The target is the very short patch repair endonuclease from Alphaproteobacteria.

Target sequence: MPSRKIPWKEDPAHRSWTMAQVKSKNTTPEVLVRRAAHAMGLRFRLHRKDLPGKPDLVFPKWRVAVFVNGCFWHCHVGCGRARVPRSNKAYWVRKLDRNVQRDRQTTRSLRKAGWRVIVIWECETKRAALLTSKLRRVALARAHG

Starting binder sequence: MSAEDLSEEERRRRERALFRAMMRGIYKLMGSYDRVLAAGPDSEEGKRLREEFEERFEALKQRMLELARKNGLSTSEVERPFKFFRRLVDD

A model of the two together, with the target as the first chain:
């Protein structure tokens, strides 16, 4: 029988999430981002239907829109999750590129309306220290203003 | 067993396993759809292959939803990728 993996690493980011286990059924990347933002004291809103692309989180105080993107669907280069079948690769790349173009248009529309846009990739949400670092950008740019 | 009873490490392990299984299945669905395209979607063979694709699509989606529920994981992690994949195919 294969031995079980070492069940607990001494990664501080991993430990910080143990106590934050949610009683809800939601452990999605979006939930992880919301919890990290809440733990940092960043007040946000959800489900702003009036904004292009319906951002996953909105921080009105800093006028920031945050998208939590799946690595495969939004072609996160270099993360290892963005792959297409080798057969007919050009076809699937073109199809996925339409999503990238849609993301670009959404970003332009938001910026034209005065919003800053931050993208947090699904793979980034799994490392609490990295996620916290990305979220610091929400408030730090304002603080330097 | 509720998600609240799982250690963070076990939950992450289950999430990774669900994601890998789902993406392997979606990768196979892309291959199945490639056969539809190669046969010509409007041809008799293409229509037959499309029906097979649709059956596999729905079967995989339902299996992934059930697996998520049984493991105390959010079904939104399944529903969103499948909704997006449907749009990608139907474009």
């Amino acid at each position: 029988m294969p031995s079980r993996k070492i069940p607990w690493k001494e990664d501080p980011a991993h430990r910080s999430w143990t106590m934050a286990q949610v009683k809800s059924k939601n452990t999605t990347p979006e939930v992880l981002v919301r919890r990290a933002a809440h733990a940092m004291g960043l007040r946000f809103r959800l489900h702003r239907k009036d904004l292009p692309g319906k951002p996953d989180l909105v921080f009105p105080k800093w006028r920031v829109a945050v998208f939590v993107n799946g690595c495969f669907w939004h072609c996160h280069v270099g993360c290892g999750r963005a792959r297409v079948p080798r057969s007919n690769k050009a076809y699937w790349v073109r199809k996925l590129d339409r999503n990238v173009q849609r993301d670009r248009q959404t970003t332009r529309s938001l910026r034209k309306a005065g919003w800053r846009v931050i993208v947090i990739w699904e793979c980034e949400t799994k490392r609490a220290a990295l996620l916290t670092s990305k979220l610091r950008r929400v408030a730090l740019a304002r603080a330097h203003g | 067993m509720s998600a609240e009873d799982l250690s963070e490490e076990e939950r992450r392990r289950r999430e990774r396993a669900l994601f890998r299984a789902m993406m392997r299945g979606i990768y196979k669905l892309m291959g199945s759809y490639d056969r539809v395209l190669a046969a010509g979607p409007d041809s008799e063979e293409g229509k037959r292959l499309r029906e097979e694709f649709e059956e596999r699509f729905e079967a995989l989606k339902q299996r992934m939803l059930e697996l998520a529920r049984k493991n105390g994981l959010s079904t939104s992690e399944v529903e969103r990728p499948f909704k997006f994949f449907r749009r990608l195919v139907d474009d």

All structures and effects on binding described here were computed, not measured.

The first variant, Arg87→Ser, was predicted to weaken binding. In the binder's third helix, Arg87 had sat near the target's Arg102, so removing it might have relieved a repulsion. The variant could not be placed reliably on the target, however, and the contacts did not explain the loss.

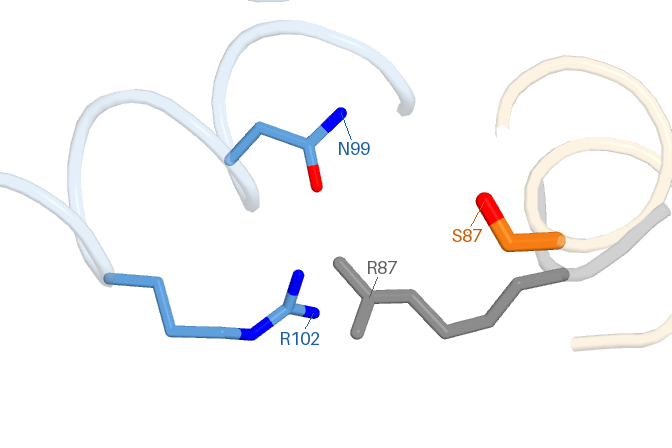
Arg87→Ser near target Asn99 and Arg102, with the old side chain gray, the new one orange and target residues blue. Only one of the repeated predictions is pictured each time, with dashes for its possible hydrogen bonds; the text goes by what most predictions agree on, which may be fewer bonds.

Tyr27→Trp + Pro81→Thr was also predicted to weaken binding. Tyr27, in the first helix, had rested against target Val84 and Pro85, and Pro81, in the third, against target Trp73. With two packing positions altered and no dependable model of the complex, neither edit could be singled out.

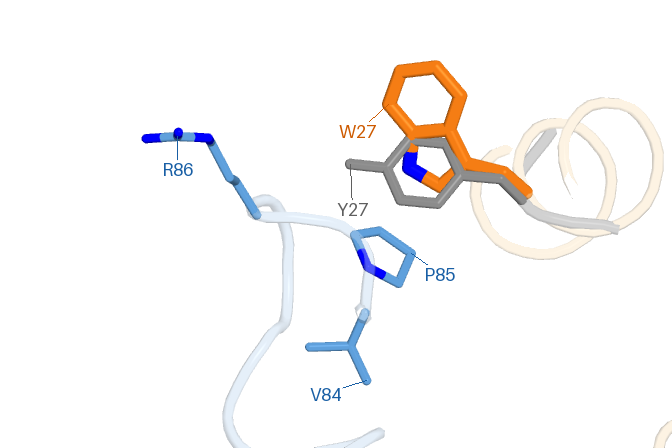
Tyr27→Trp beside target Val84, Pro85 and Arg86.

With Glu4→Phe + Arg87→Ser, predicted binding weakened. Glu4, in the binder's N-terminal loop, had only grazed target Lys23, and the variant's placement was uncertain. Since Arg87→Ser had behaved similarly alone, the phenylalanine evidently did not rescue it.

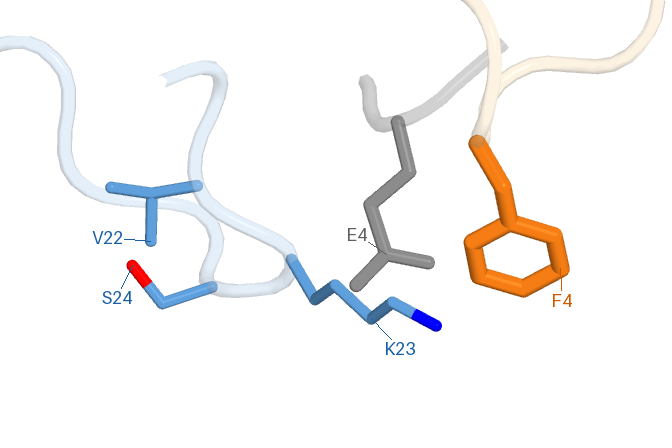
Glu4→Phe near target Val22, Lys23 and Ser24.

Phe84→Met was predicted to strengthen binding and became the running best. In the third helix, Phe84 had touched target Trp73 and Asn99, whereas methionine retained only Trp73. A flexible, sulfur-containing side chain may have fitted against the indole more comfortably than a rigid ring.

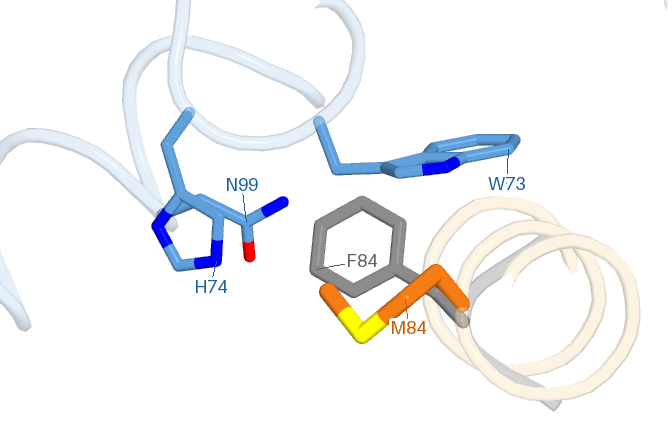
Phe84→Met with target Trp73, His74 and Asn99.

Asp90→Tyr + Asp91→Trp weakened predicted binding relative to the new running best. Asp90 had no lasting target contact, but the C-terminal Asp91 had formed salt bridges with target Arg98 and Arg102 and backbone hydrogen bonds with Lys95 and Arg98. Two bulky aromatics may have suited this basic patch poorly, though there was no trustworthy structure to check.

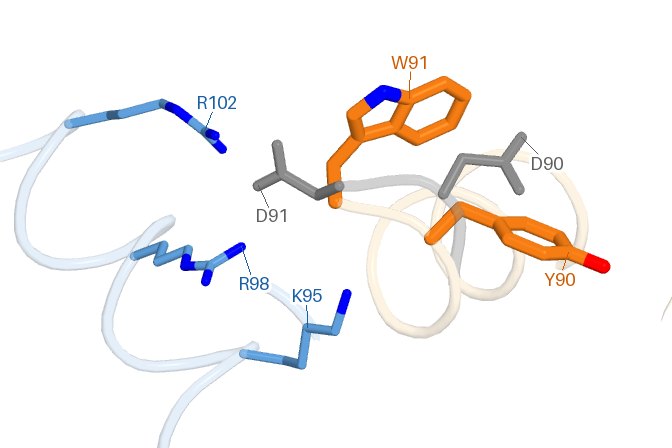
Asp90→Tyr + Asp91→Trp near target Lys95, Arg98 and Arg102.

For Phe19→Glu + Arg80→Phe, the prediction was weaker binding. Glutamate nearly lost the contact that Phe19, in the first helix, had made with target Arg81. In the third helix, Phe80 lay against target Pro29, Glu30, Gly70 and Glu122, but could not replace Arg80's salt bridge to Glu30. The binder shifted and its Lys83 took over that bridge. Lost packing and a nonpolar ring beside two acids were both plausible costs.

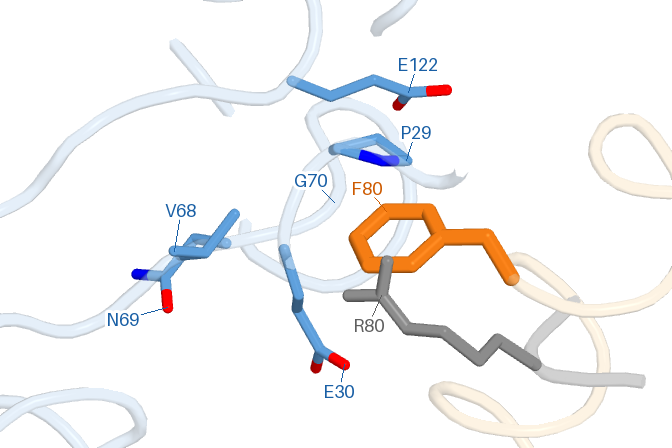
Arg80→Phe among target Pro29, Glu30, Gly70 and Glu122.

Tyr27→Met + Leu88→Arg was predicted to weaken binding greatly. Tyr27 had contacted target Pro85 and hydrogen-bonded to the backbone of Arg83. Leu88, in the third helix, had nestled among target Trp73, Trp92, Lys95 and Leu96. A positive charge in that largely nonpolar pocket was a likely problem, but no reliable complex emerged and the edits were not separated.

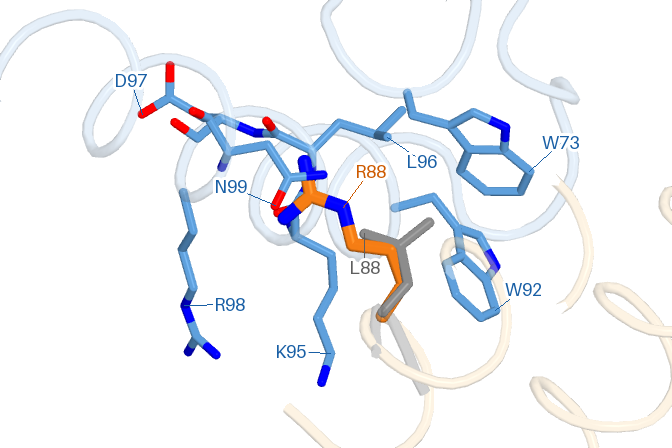
Leu88→Arg among target Trp73, Trp92, Lys95 and Leu96.

Lys70→Glu + Pro81→Gln was predicted to strengthen binding greatly, and both edits entered the running best. Position 70, in the second helix, had no regular target contact before or after. Where Pro81 had simply leaned on target Trp73, glutamine hydrogen-bonded to both Trp73 and Glu122, and the binder's Arg80 gained a salt bridge to Glu122. This polar network was the likelier source of the gain, although glutamine was not tested alone.

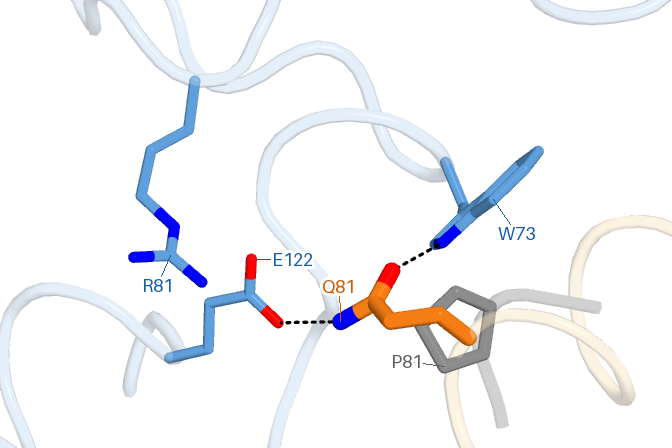
Pro81→Gln with target Trp73, Arg81 and Glu122.

Predicted binding weakened with Arg80→Gln + Leu88→Val. Arg80 had bridged target Glu30 and Glu122 while lying along Thr28 and Pro29, and glutamine kept just a hydrogen bond to Glu30. Valine preserved Leu88's partners, though the binder moved. The contacts pointed mainly to the lost positive charge, without clearing the smaller valine.

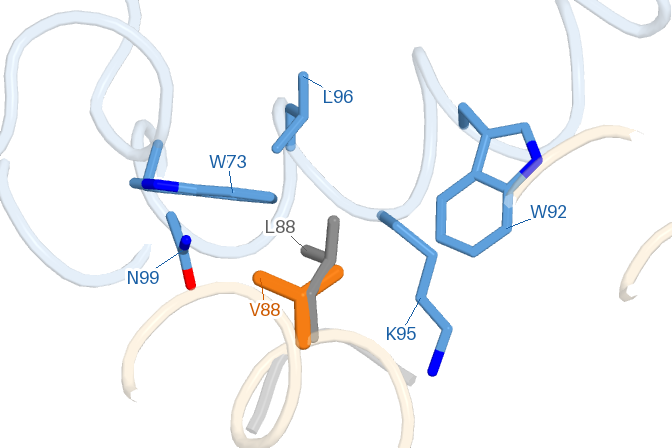
Leu88→Val among target Trp73, Trp92, Lys95 and Leu96.

Tyr33→Trp left predicted binding about the same and was not kept. Both rings, on the first helix, rested against target Tyr91 and Trp92, and tryptophan added a hydrogen bond to Tyr91. Elsewhere, binder Asp34 regained a hydrogen bond to target Ser87 while binder Ile26 lost touch with Trp73, so the changes may have cancelled.

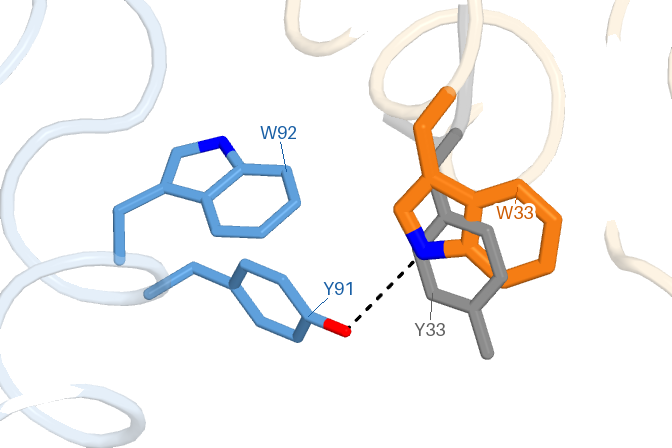
Tyr33→Trp beside target Tyr91 and Trp92.

Tyr27→Trp + Asp91→Asn made little difference to predicted binding, and the running best stood. In a shifted pose, Trp27 kept the tyrosine's contacts with target Phe72 and Pro85, added Val84 and Lys89, and hydrogen-bonded to Ser87 instead of Arg83. Asn91 held the backbone hydrogen bond to target Lys95 but lost both arginine salt bridges. Broader packing may have offset the missing charge.

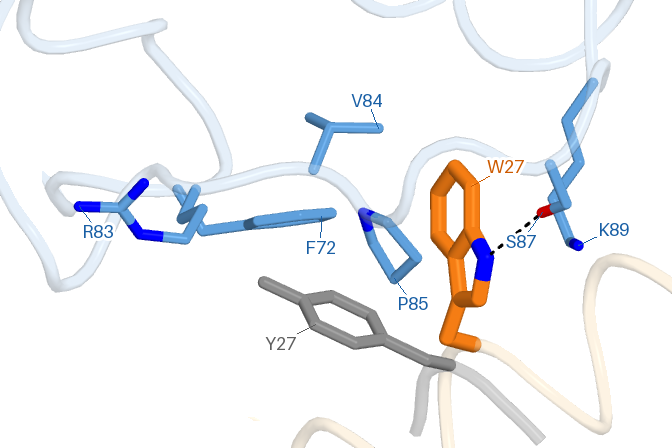
Tyr27→Trp with target Phe72, Val84, Pro85, Ser87 and Lys89.

Asp34→Tyr + Asp91→Ser was predicted to weaken binding. Asp34, in the first helix, had hydrogen-bonded to target Asn88 and Trp92, while tyrosine only brushed Ser87 and Asn88. Serine gave up the salt bridges to target Arg98 and Arg102. The binder shifted and its Tyr27 left target Phe72, so this time nothing appeared to compensate for the lost polar contacts.

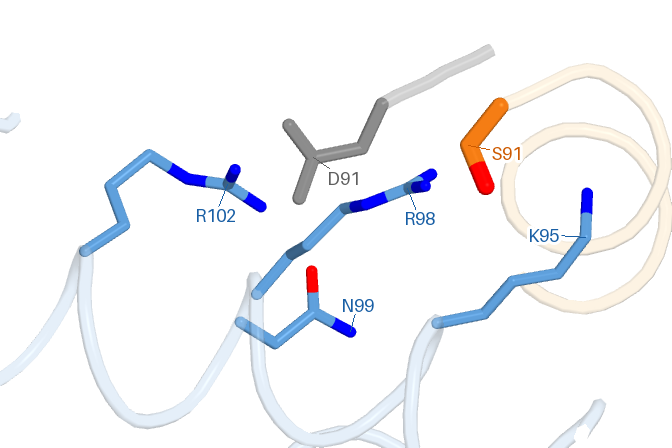
Asp91→Ser near target Lys95, Arg98 and Arg102.

Ile26→Pro + Ser76→Pro sharply weakened predicted binding. Position 26, in the first helix, lost most of its contact with target Trp73, position 76, in the third, lost its hydrogen bond to target Asn26, and the pose changed. Proline lacks a backbone amide hydrogen, so it may also have distorted the helices.

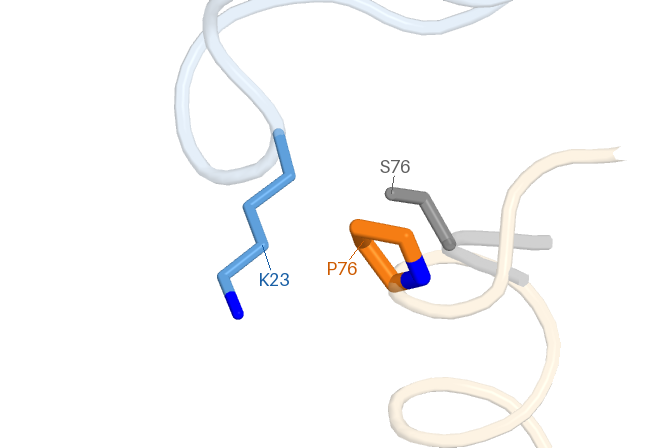
Ser76→Pro near target Lys23.

Ile26→Val + Gln81→Glu was predicted to weaken binding substantially. The shorter valine no longer reached target Trp73. Glu81 still hydrogen-bonded to Trp73, but put a negative charge beside target Glu122, to which glutamine had hydrogen-bonded. The binder shifted, and either the repulsion or the lost packing could have been responsible.

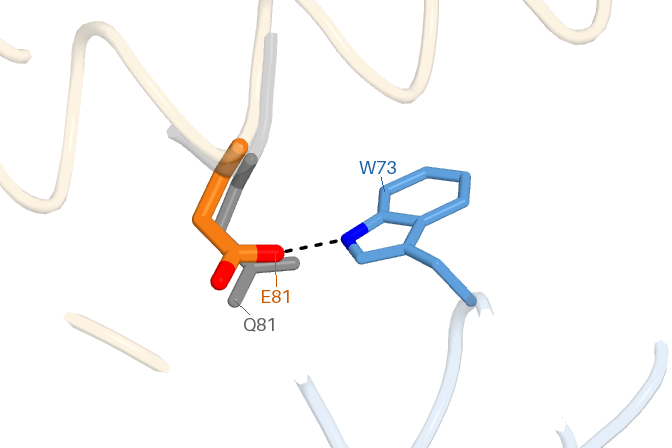
Gln81→Glu beside target Trp73.

Gln62→Glu + Leu65→Lys was predicted to strengthen binding and was carried forward. Neither of these second-helix positions made steady target contact before or after, and binder Asp34 even lost its hydrogen bond to target Trp92. The contacts did not explain the gain. Opposite charges a turn apart might have stabilized the helix.

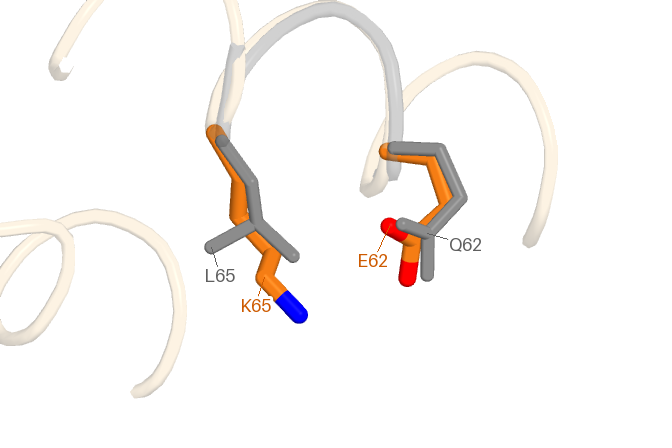
Gln62→Glu + Leu65→Lys, with no target residue close enough to draw.

Met30→Gln was predicted to weaken binding severely. In the first helix, Met30 had lain against target Phe72 and Trp92, whereas glutamine hydrogen-bonded to Tyr91 and Lys95. The binder moved, and its Phe19, Ile26 and Tyr27 lost their packing on target Arg81, Trp73 and Phe72, respectively. The amide may have drawn the helix away from the aromatic surface in finding polar partners.

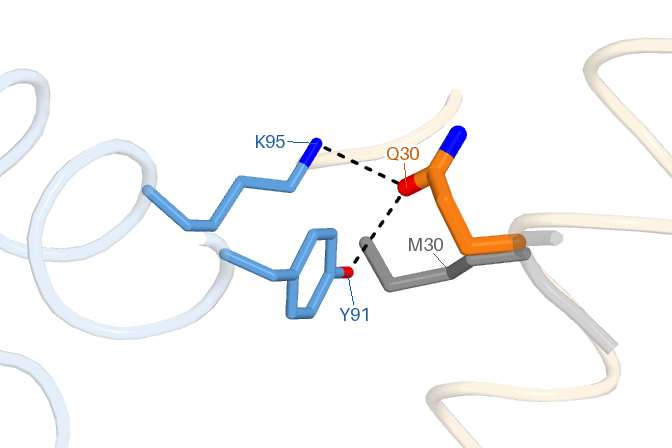
Met30→Gln beside target Tyr91 and Lys95.

Phe19→Tyr + Met30→Gly strengthened predicted binding and became the running best. Tyr19 kept the contact with target Arg81, while Gly30 scarcely met Tyr91 and Trp92. Binder Tyr33 and Leu37 lost their packing, but Met23 gained target Trp73, Ile26 gained Trp92, and Tyr27 made a backbone hydrogen bond to Trp92. Removing the side chain may have let the helix settle closer without introducing a competing polar group, though the two edits' shares were unresolved.

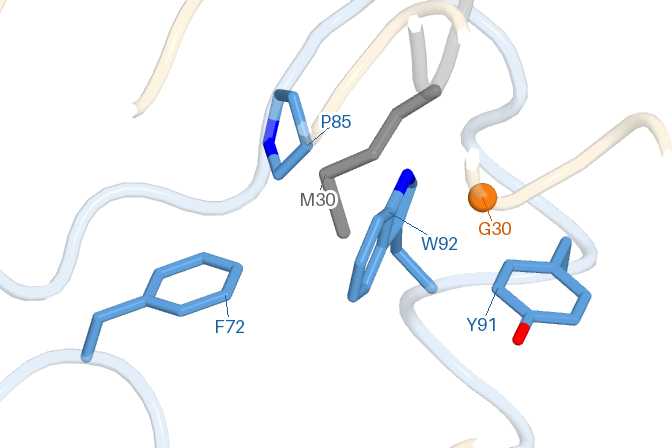
Met30→Gly with target Phe72, Pro85, Tyr91 and Trp92.

That variant was the best overall, with a confidently modelled interface and much stronger predicted binding than the start. It carried Phe19→Tyr + Met30→Gly + Gln62→Glu + Leu65→Lys + Lys70→Glu + Pro81→Gln + Phe84→Met.

Final binder sequence: MSAEDLSEEERRRRERALYRAMMRGIYKLGGSYDRVLAAGPDSEEGKRLREEFEERFEALKERMKELARENGLSTSEVERQFKMFRRLVDD

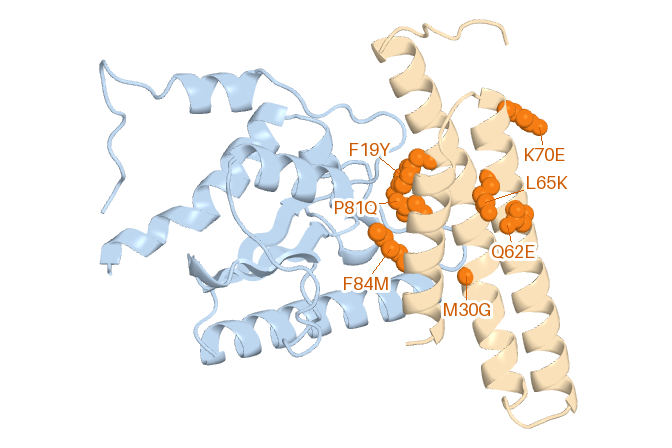
The final complex, with the target pale blue, the binder pale orange and side chains that differ from the start as orange spheres.

The predictions favored a binder whose first and third helices covered the target's Phe72, Trp73 and Trp92 with nonpolar side chains. Binder Met23, Ile26, Tyr27, Met84, Phe85 and Leu88 formed this core, with methionine preferred to phenylalanine at 84. An aromatic at binder position 19 lay against target Arg81. Position 30 did not need a large side chain, at least alongside Tyr19.

Around the core, the predictions favored matched polar groups: binder Arg80 for target Glu30 and Glu122, a neutral glutamine at 81 for Trp73 and Glu122, and Asp91 for Arg98 and Arg102, although that last charge could be spared alongside Trp27. Binder Asp34 ended up paired with target Arg94.

The clearest edits to avoid, each predicted to weaken binding on its own, were Met30→Gln and Arg87→Ser. Evidence from paired edits also argued against helical prolines at binder positions 26 and 76, a shorter side chain at 26, tyrosine at 34, loss of the charge at 80, an acid at 81, arginine at 88 and bulky aromatics at the C-terminus.